Tuning a minibinder against a hemerythrin-like protein

The target is a hemerythrin-like domain-containing protein from Enterobacteriaceae.

Target sequence: MREYRQAKEKLDSLIFAIWLNNSLNNNVCDYSVIREEMNDIIVPYVYRKELDDVIAAVNLMISSEPTVRQEHNEILFKRLLDLYARLAGHLAVENYLLAKIY

Starting binder: MEELSISEELKEIVRNLKEILERVKEFLENGPDDLEEVYEIFDEATRDLADQLLGMFRIERRVYVEGEPLSPEEEELLKEAWRIFREIERAIFQ

Here is the predicted structure of the unmutated complex.
Amino acid sequence: MREYRQAKEKLDSLIFAIWLNNSLNNNVCDYSVIREEMNDIIVPYVYRKELDDVIAAVNLMISSEPTVRQEHNEILFKRLLDLYARLAGHLAVENYLLAKIY
Amino acid sequence: MEELSISEELKEIVRNLKEILERVKEFLENGPDDLEEVYEIFDEATRDLADQLLGMFRIERRVYVEGEPLSPEEEELLKEAWRIFREIERAIFQ
């Protein structure tokens, strides 16, 4: 389904952006914009918890004091990867089954 | 027991990614038709994949905390890990 593929593409870009921000020790990400993007993402209902966990981690980043910001960044990255794994697995199944349709 | 060196951890990540890729290719050729089994197989593969990415992220965190950059060998291992990751995605999402 195209909306889940679009959601995965957004996650890929965000994971890369968070990775780059961490490697450069640079706060170039606008976490309020990221929260809005995550609120608009459409995922299978069974993965709603993983999406909610990402949004909670983004809220932590928005409210972070500098001394804990890197710790909260790791939490966000882990939650992004949890959601990525769920959505990627779902899309992999869809692609696999479509390839077997006659 | 002492923790693995960064080089040893990266070698393990590359090995694990290669194993994930081989497992995925085998399932694409000879996998089952049972929907629940297919979901379990790919869910496990993508969770394993995400675990390797988290390991790579944590290695960069340790370098930052300890203030030592990756060696040229370690940078090549990380580049190899990313290449295999992209190959796994191409296999799954083509």

All structures and outcomes here are computed predictions, and real binding may differ.

The first design makes G31T and F42L in the starting binder, our initial reference. Loop residue Gly31 forms a backbone hydrogen bond with target Tyr96, and Phe42, in helix 2, lies against target Ala92, Val93 and Tyr96. Predicted affinity falls sharply. Thr31 touches and hydrogen-bonds to Tyr96, but Leu42 no longer reaches it, and binder Pro32 and Asp33 lose their bonds to target Tyr96 and Lys100. The missing ring, a disturbed loop or both could be responsible.

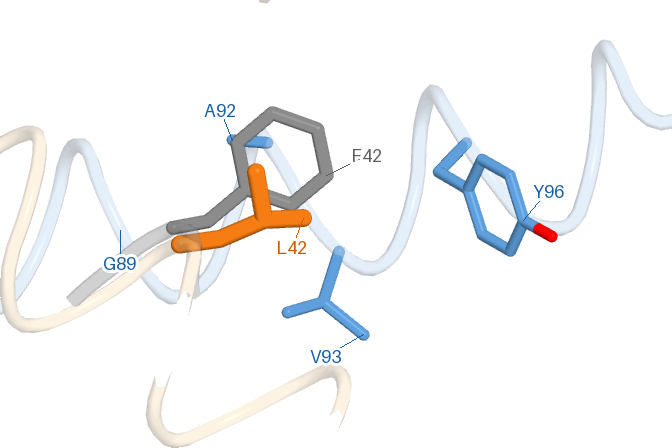
F42L, with the old side chain gray, the new one orange, and target Gly89, Ala92, Val93 and Tyr96 blue. Dashes in these pictures mark polar contacts in a single prediction; the text goes by what most predictions agree on, which may be fewer bonds.

Next come V38I in helix 2 and I92L in helix 3. Val38 touches target Val93 and Tyr96, while Ile92 touches target Ala92 and has a backbone hydrogen bond with target Asn95. Predicted affinity rises, and this becomes the reference. Both new residues keep the same partners, so the contacts do not explain the gain, though a snugger hydrophobic fit is plausible.

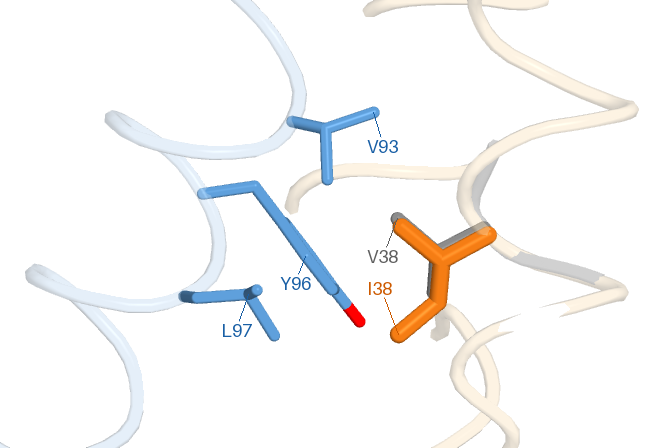
V38I beside target Val93, Tyr96 and Leu97.

F27L in helix 1 and F85M in helix 3 replace rings that only graze target Tyr96 and Tyr84, respectively. Predicted affinity holds about level, so the reference stays. Leu27 still brushes Tyr96 and Met85 has no lasting contact, suggesting that neither ring contributes much here.

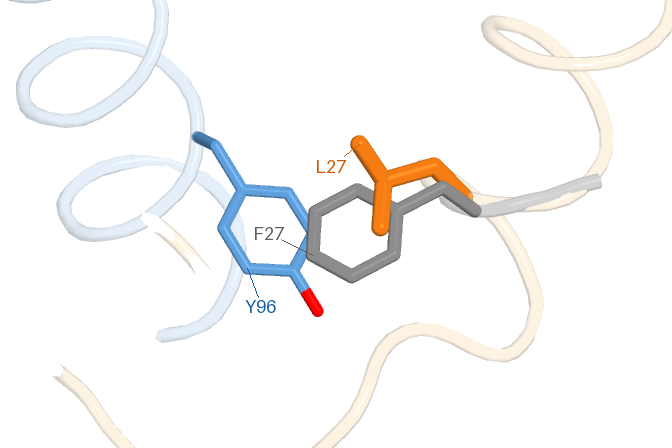
F27L near target Tyr96.

I38F and F57I alter widely separated parts of helix 2. Ile38 meets target Val93 and Tyr96, and Phe57 sits among target Trp19, Asn22, Glu74 and Phe77. The pair is predicted to weaken binding greatly. The binder can no longer be placed reliably, so crowding at 38 and lost aromatic packing at 57 are only conjectures.

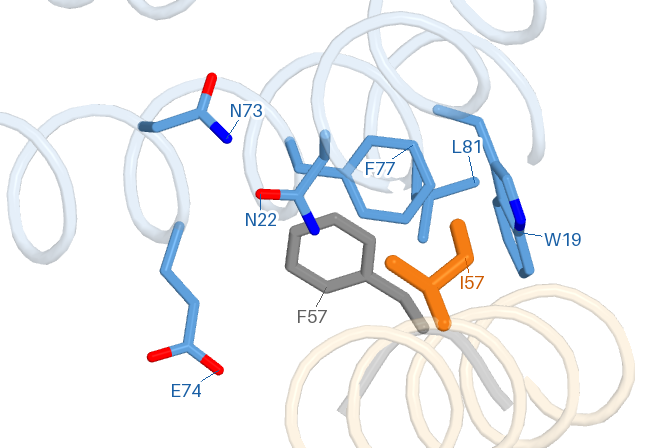
F57I, overlaid on the reference pose, with target Trp19, Asn22, Glu74 and Phe77.

Another design combines R58K with the reversion L92I. Arg58, in helix 2, forms a salt bridge with target Glu74, and Leu92 contacts target Ala92 and Asn95. Predicted affinity falls. Lys58 keeps the charge but loses the bridge, while Ile92 keeps the same partners. The cost may lie in that bridge or in isoleucine's different branching.

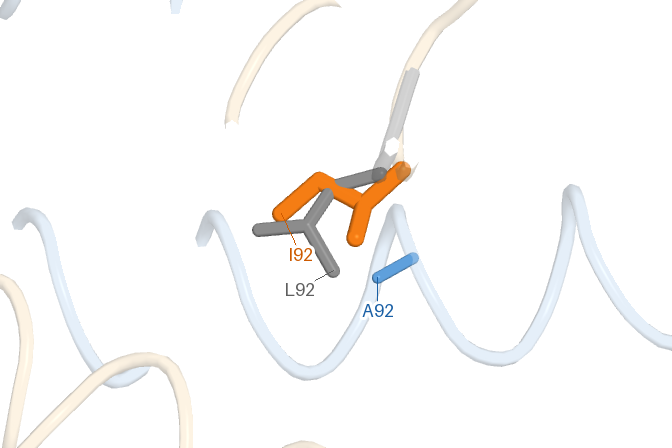
L92I against target Ala92.

I38Y and A50M enlarge two helix 2 residues: Ile38, against target Val93 and Tyr96, and Ala50, against target Leu81. Predicted affinity drops steeply, and no dependable binding arrangement emerges. One or both sites may lack room for a larger side chain.

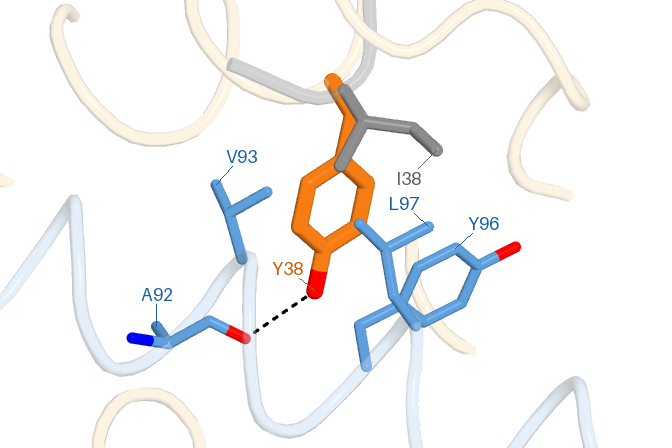
I38Y with target Ala92, Val93, Tyr96 and Leu97.

F27W and L53V follow. Phe27 skims target Tyr96, and Leu53, in helix 2, rests on target Leu81 and Tyr84. Predicted affinity is essentially unchanged. Trp27 stays peripheral and Val53 keeps Leu81, but neither Val53 nor binder Leu49 holds Tyr84. That packing appears dispensable, unless a new contact between binder Arg47 and target Arg86 compensates.

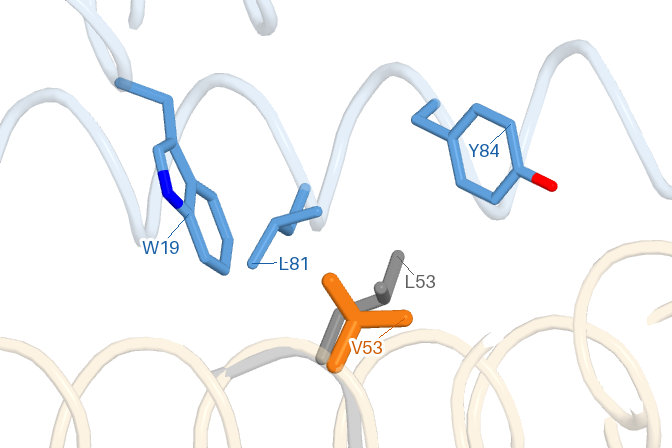
L53V near target Trp19, Leu81 and Tyr84.

G31V and F57R change the loop glycine bonded to target Tyr96 and the ring lying against target Trp19 and Phe77. Binding is predicted to weaken severely, with no trustworthy placement of the binder. A charge probably suits this aromatic patch poorly, and valine may resist a loop shape that glycine allows.

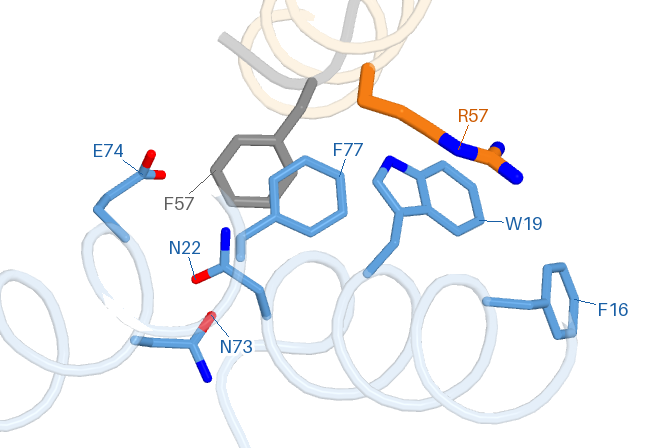
F57R among target Phe16, Trp19, Asn22, Glu74 and Phe77.

R58D reverses the charge that pairs with target Glu74, and F93N replaces a helix 3 ring touching target Lys8, Ala88, Leu91 and Ala92. Predicted affinity hardly moves. Asp58 disengages, Asn93 hydrogen-bonds to target Arg5 and Asn95, and binder Phe57 gains a contact with target Ile15. These gains may offset the losses. Since the Glu74 bridge is not essential here, Leu92 may have mattered earlier, though no design isolates it.

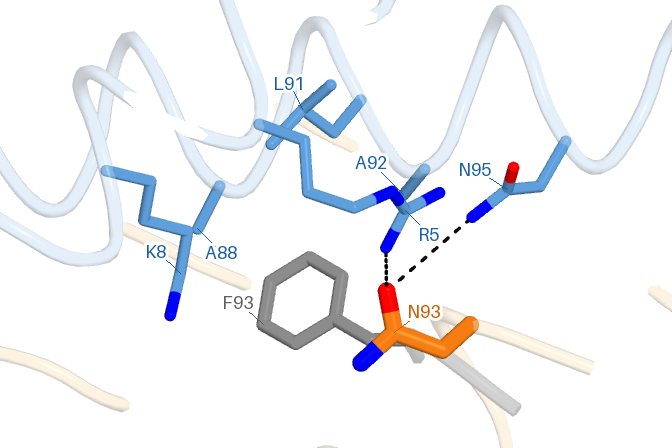
F93N with target Arg5, Lys8, Ala88, Leu91, Ala92 and Asn95.

F85N and E89D both lie in helix 3. Phe85 brushes target Tyr84, while Glu89 hydrogen-bonds to it and pairs with target Lys8, near the like-charged target Asp12. Predicted affinity stays about the same. Both positions let go of Tyr84, but the shorter Asp89 retains the salt bridge, again suggesting that contacts with Tyr84 are expendable.

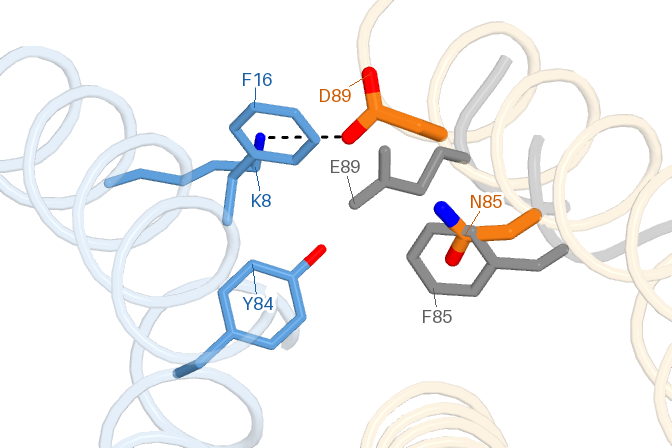
E89D and F85N near target Lys8, Phe16 and Tyr84.

I41F and L54F add rings to helix 2. Ile41 has no persistent target contact, and Leu54 leans on target Lys78 and Leu81. The pair is predicted to strengthen binding and joins V38I and I92L in the reference. Phe54 additionally reaches target Glu74, and binder Asp51 gains a salt bridge with Lys78. Broader coverage at 54 is a likely reason, although Phe41, still off the interface, could help within the binder.

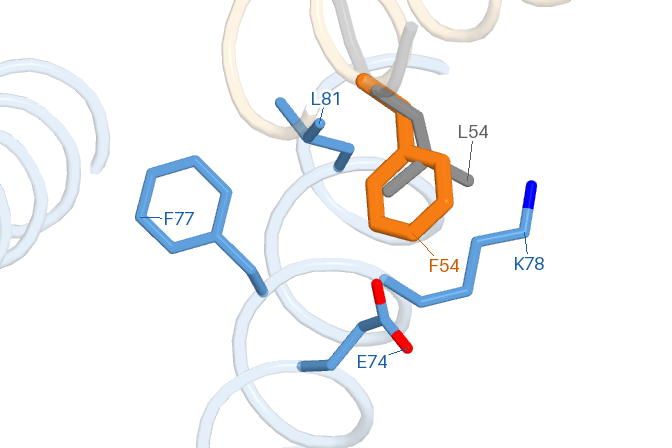
L54F with target Glu74, Phe77, Lys78 and Leu81.

F27M and F42L remove two rings that both lie against target Tyr96 in this reference. Predicted affinity falls. Met27 maintains that contact, whereas Leu42 holds only target Ala92 and Val93. As in the first design, leucine seems too short to span the patch.

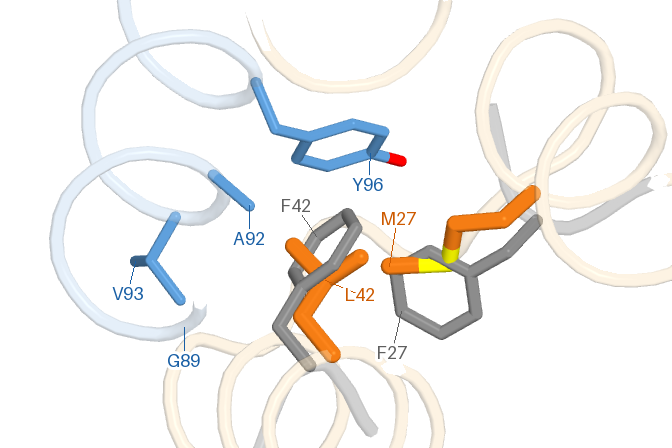
F42L and F27M with target Gly89, Ala92, Val93 and Tyr96.

Y39R and R61Q change helix 2 where Tyr39 touches target Val93 and Arg61 hydrogen-bonds to target Gln70. There is little change in predicted affinity. Arg39 still meets Val93, presumably through its hydrocarbon stem, while Gln61 only skims target Asn22, Ser23 and Asn73. Neither the ring nor the hydrogen bond looks essential.

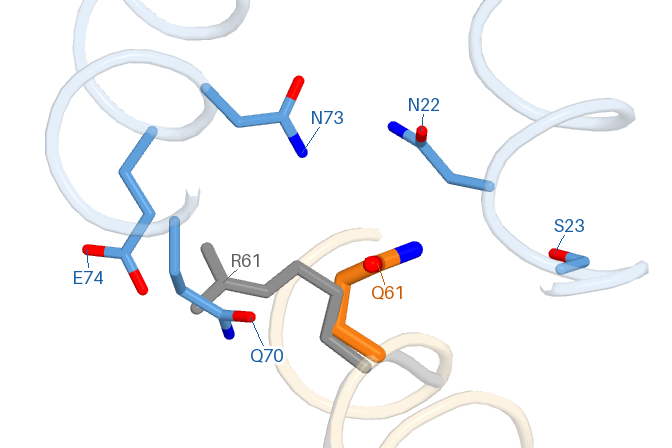
R61Q near target Asn22, Ser23, Gln70 and Asn73.

F27W and L49W put tryptophans where Phe27 meets target Tyr96 and where Leu49, in helix 2, meets target Tyr84. Predicted affinity falls a long way. Both keep their partners, yet binder Leu53 loses Tyr84 and the binder loop loses backbone bonds to target Tyr96 and Lys100. Because F27W was tolerated in another background, bulk at 49 is the likelier cause.

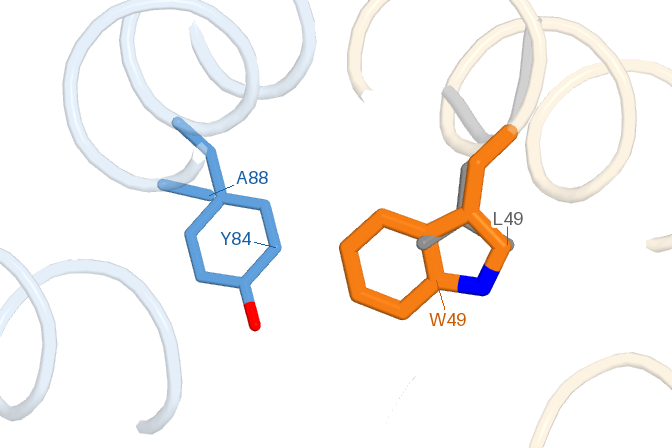
L49W beside target Tyr84 and Ala88.

F42K and L53M replace the ring on target Ala92, Val93 and Tyr96 and the leucine on target Leu81 and Tyr84. They are predicted to weaken binding greatly, and the binder's position becomes uncertain. Burying lysine's charge on a nonpolar patch is the leading suspect, though methionine may contribute.

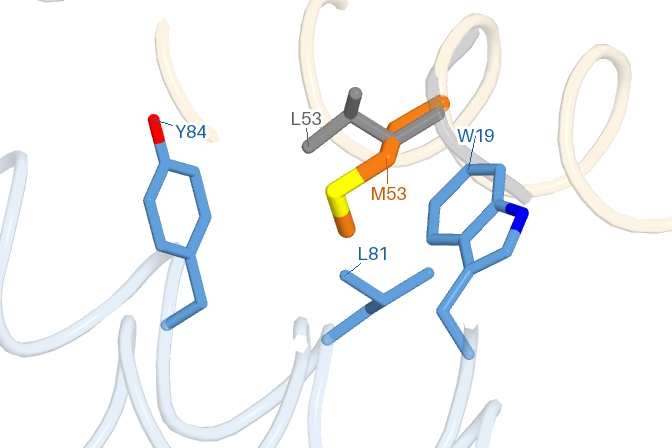
L53M, overlaid on the reference pose, with target Trp19, Leu81 and Tyr84.

P32F and F42I both concern target Tyr96, which Pro32 bonds through its backbone and Phe42 touches with its ring. Predicted affinity drops sharply. Phe32 makes backbone bonds to target Tyr96 and Lys100, but binder Gly31 loses its own. Ile42 touches target Gly89, Ala92 and Val93 while missing Tyr96, which again points to the ring, perhaps compounded by a shifted loop.

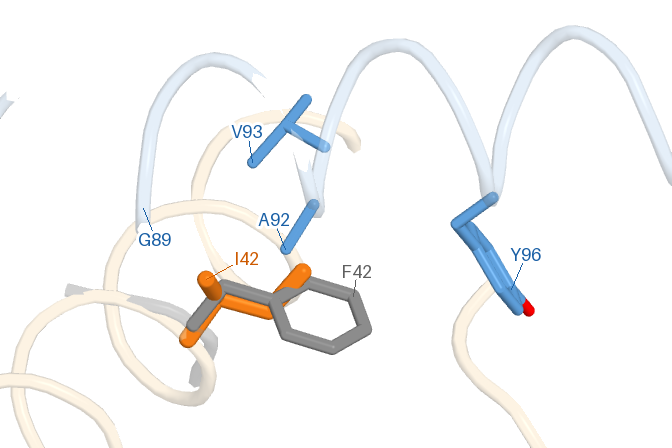
F42I against target Gly89, Ala92, Val93 and Tyr96.

T46V is paired with F57L. Thr46, in helix 2, nestles against target Ala85, Ala88 and Gly89 and hydrogen-bonds to the Ala85 backbone, while Phe57 touches target Trp19 and Phe77. The fall in predicted affinity is large. Both replacements keep those neighbors, but valine has no hydroxyl for the hydrogen bond, and binder Leu49, Ala50 and Asp51 lose their contacts. Either mutation could have unseated the middle of the helix.

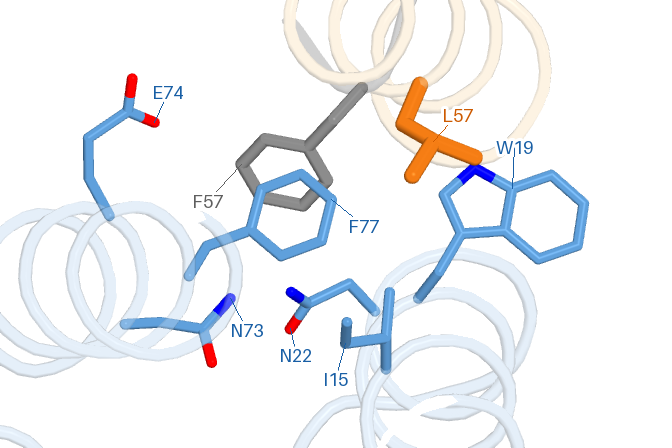
F57L with target Ile15, Trp19, Asn22 and Phe77.

F42L and F54L substitute leucine for the ring on target Ala92, Val93 and Tyr96 and the ring on target Glu74, Lys78 and Leu81. Binding is predicted to weaken. Leu42 misses Tyr96, Leu54 keeps only Leu81, and binder Asp51 loses its salt bridge. Reduced coverage at either site could account for this.

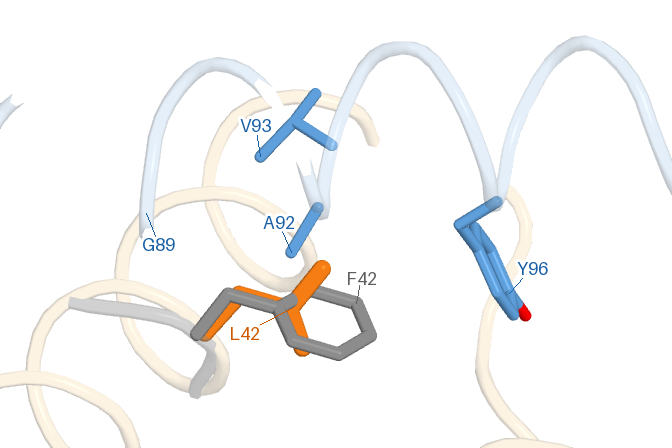
F42L beside target Gly89, Ala92, Val93 and Tyr96.

I38F and F57L add a ring where Ile38 meets target Val93 and Tyr96 and remove the one facing target Trp19 and Phe77. Predicted affinity plunges, leaving no reliable model of the complex. This fits earlier designs with a ring at 38 or without one at 57, but does not separate the two effects.

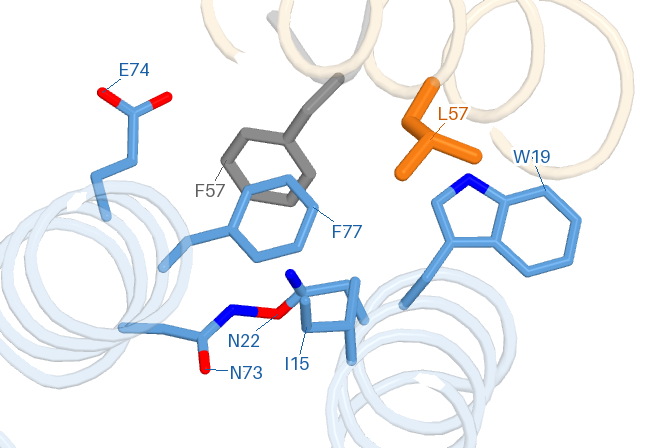
F57L among target Trp19, Asn22, Asn73, Glu74 and Phe77.

The best design carries V38I, I41F, L54F and I92L. Its predicted affinity is far above that of the start, and its interface is modelled with confidence.

Final binder: MEELSISEELKEIVRNLKEILERVKEFLENGPDDLEEIYEFFDEATRDLADQLFGMFRIERRVYVEGEPLSPEEEELLKEAWRIFREIERALFQ

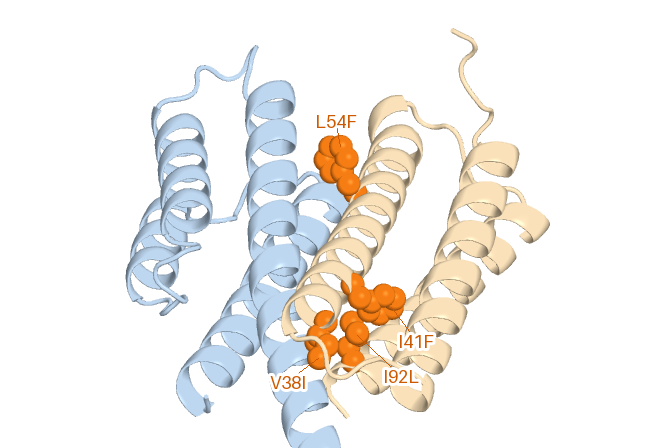
The final complex, with the target pale blue, the binder pale orange and the mutated side chains as orange spheres.

The predictions favor a binder whose helix 2 presents three phenylalanines: Phe42 to target Ala92, Val93 and Tyr96, Phe54 to target Glu74, Lys78 and Leu81, and Phe57 to target Trp19 and Phe77. Around them they favor medium aliphatic residues at binder positions 38, 49 and 92, a small hydrogen-bond donor at 46, alanine at 50, and a Gly31–Pro32 loop whose backbone can reach target Tyr96. Binder positions 27, 39, 61, 85, 89 and 93 appear more forgiving.

They disfavor replacing Phe42 or Phe57 with aliphatic or charged residues, placing rings at 38, and adding bulk at 49, 50 or in the loop. Because the mutations all came in pairs, these preferences are best supported where the pattern recurs, at binder positions 38, 42 and 57.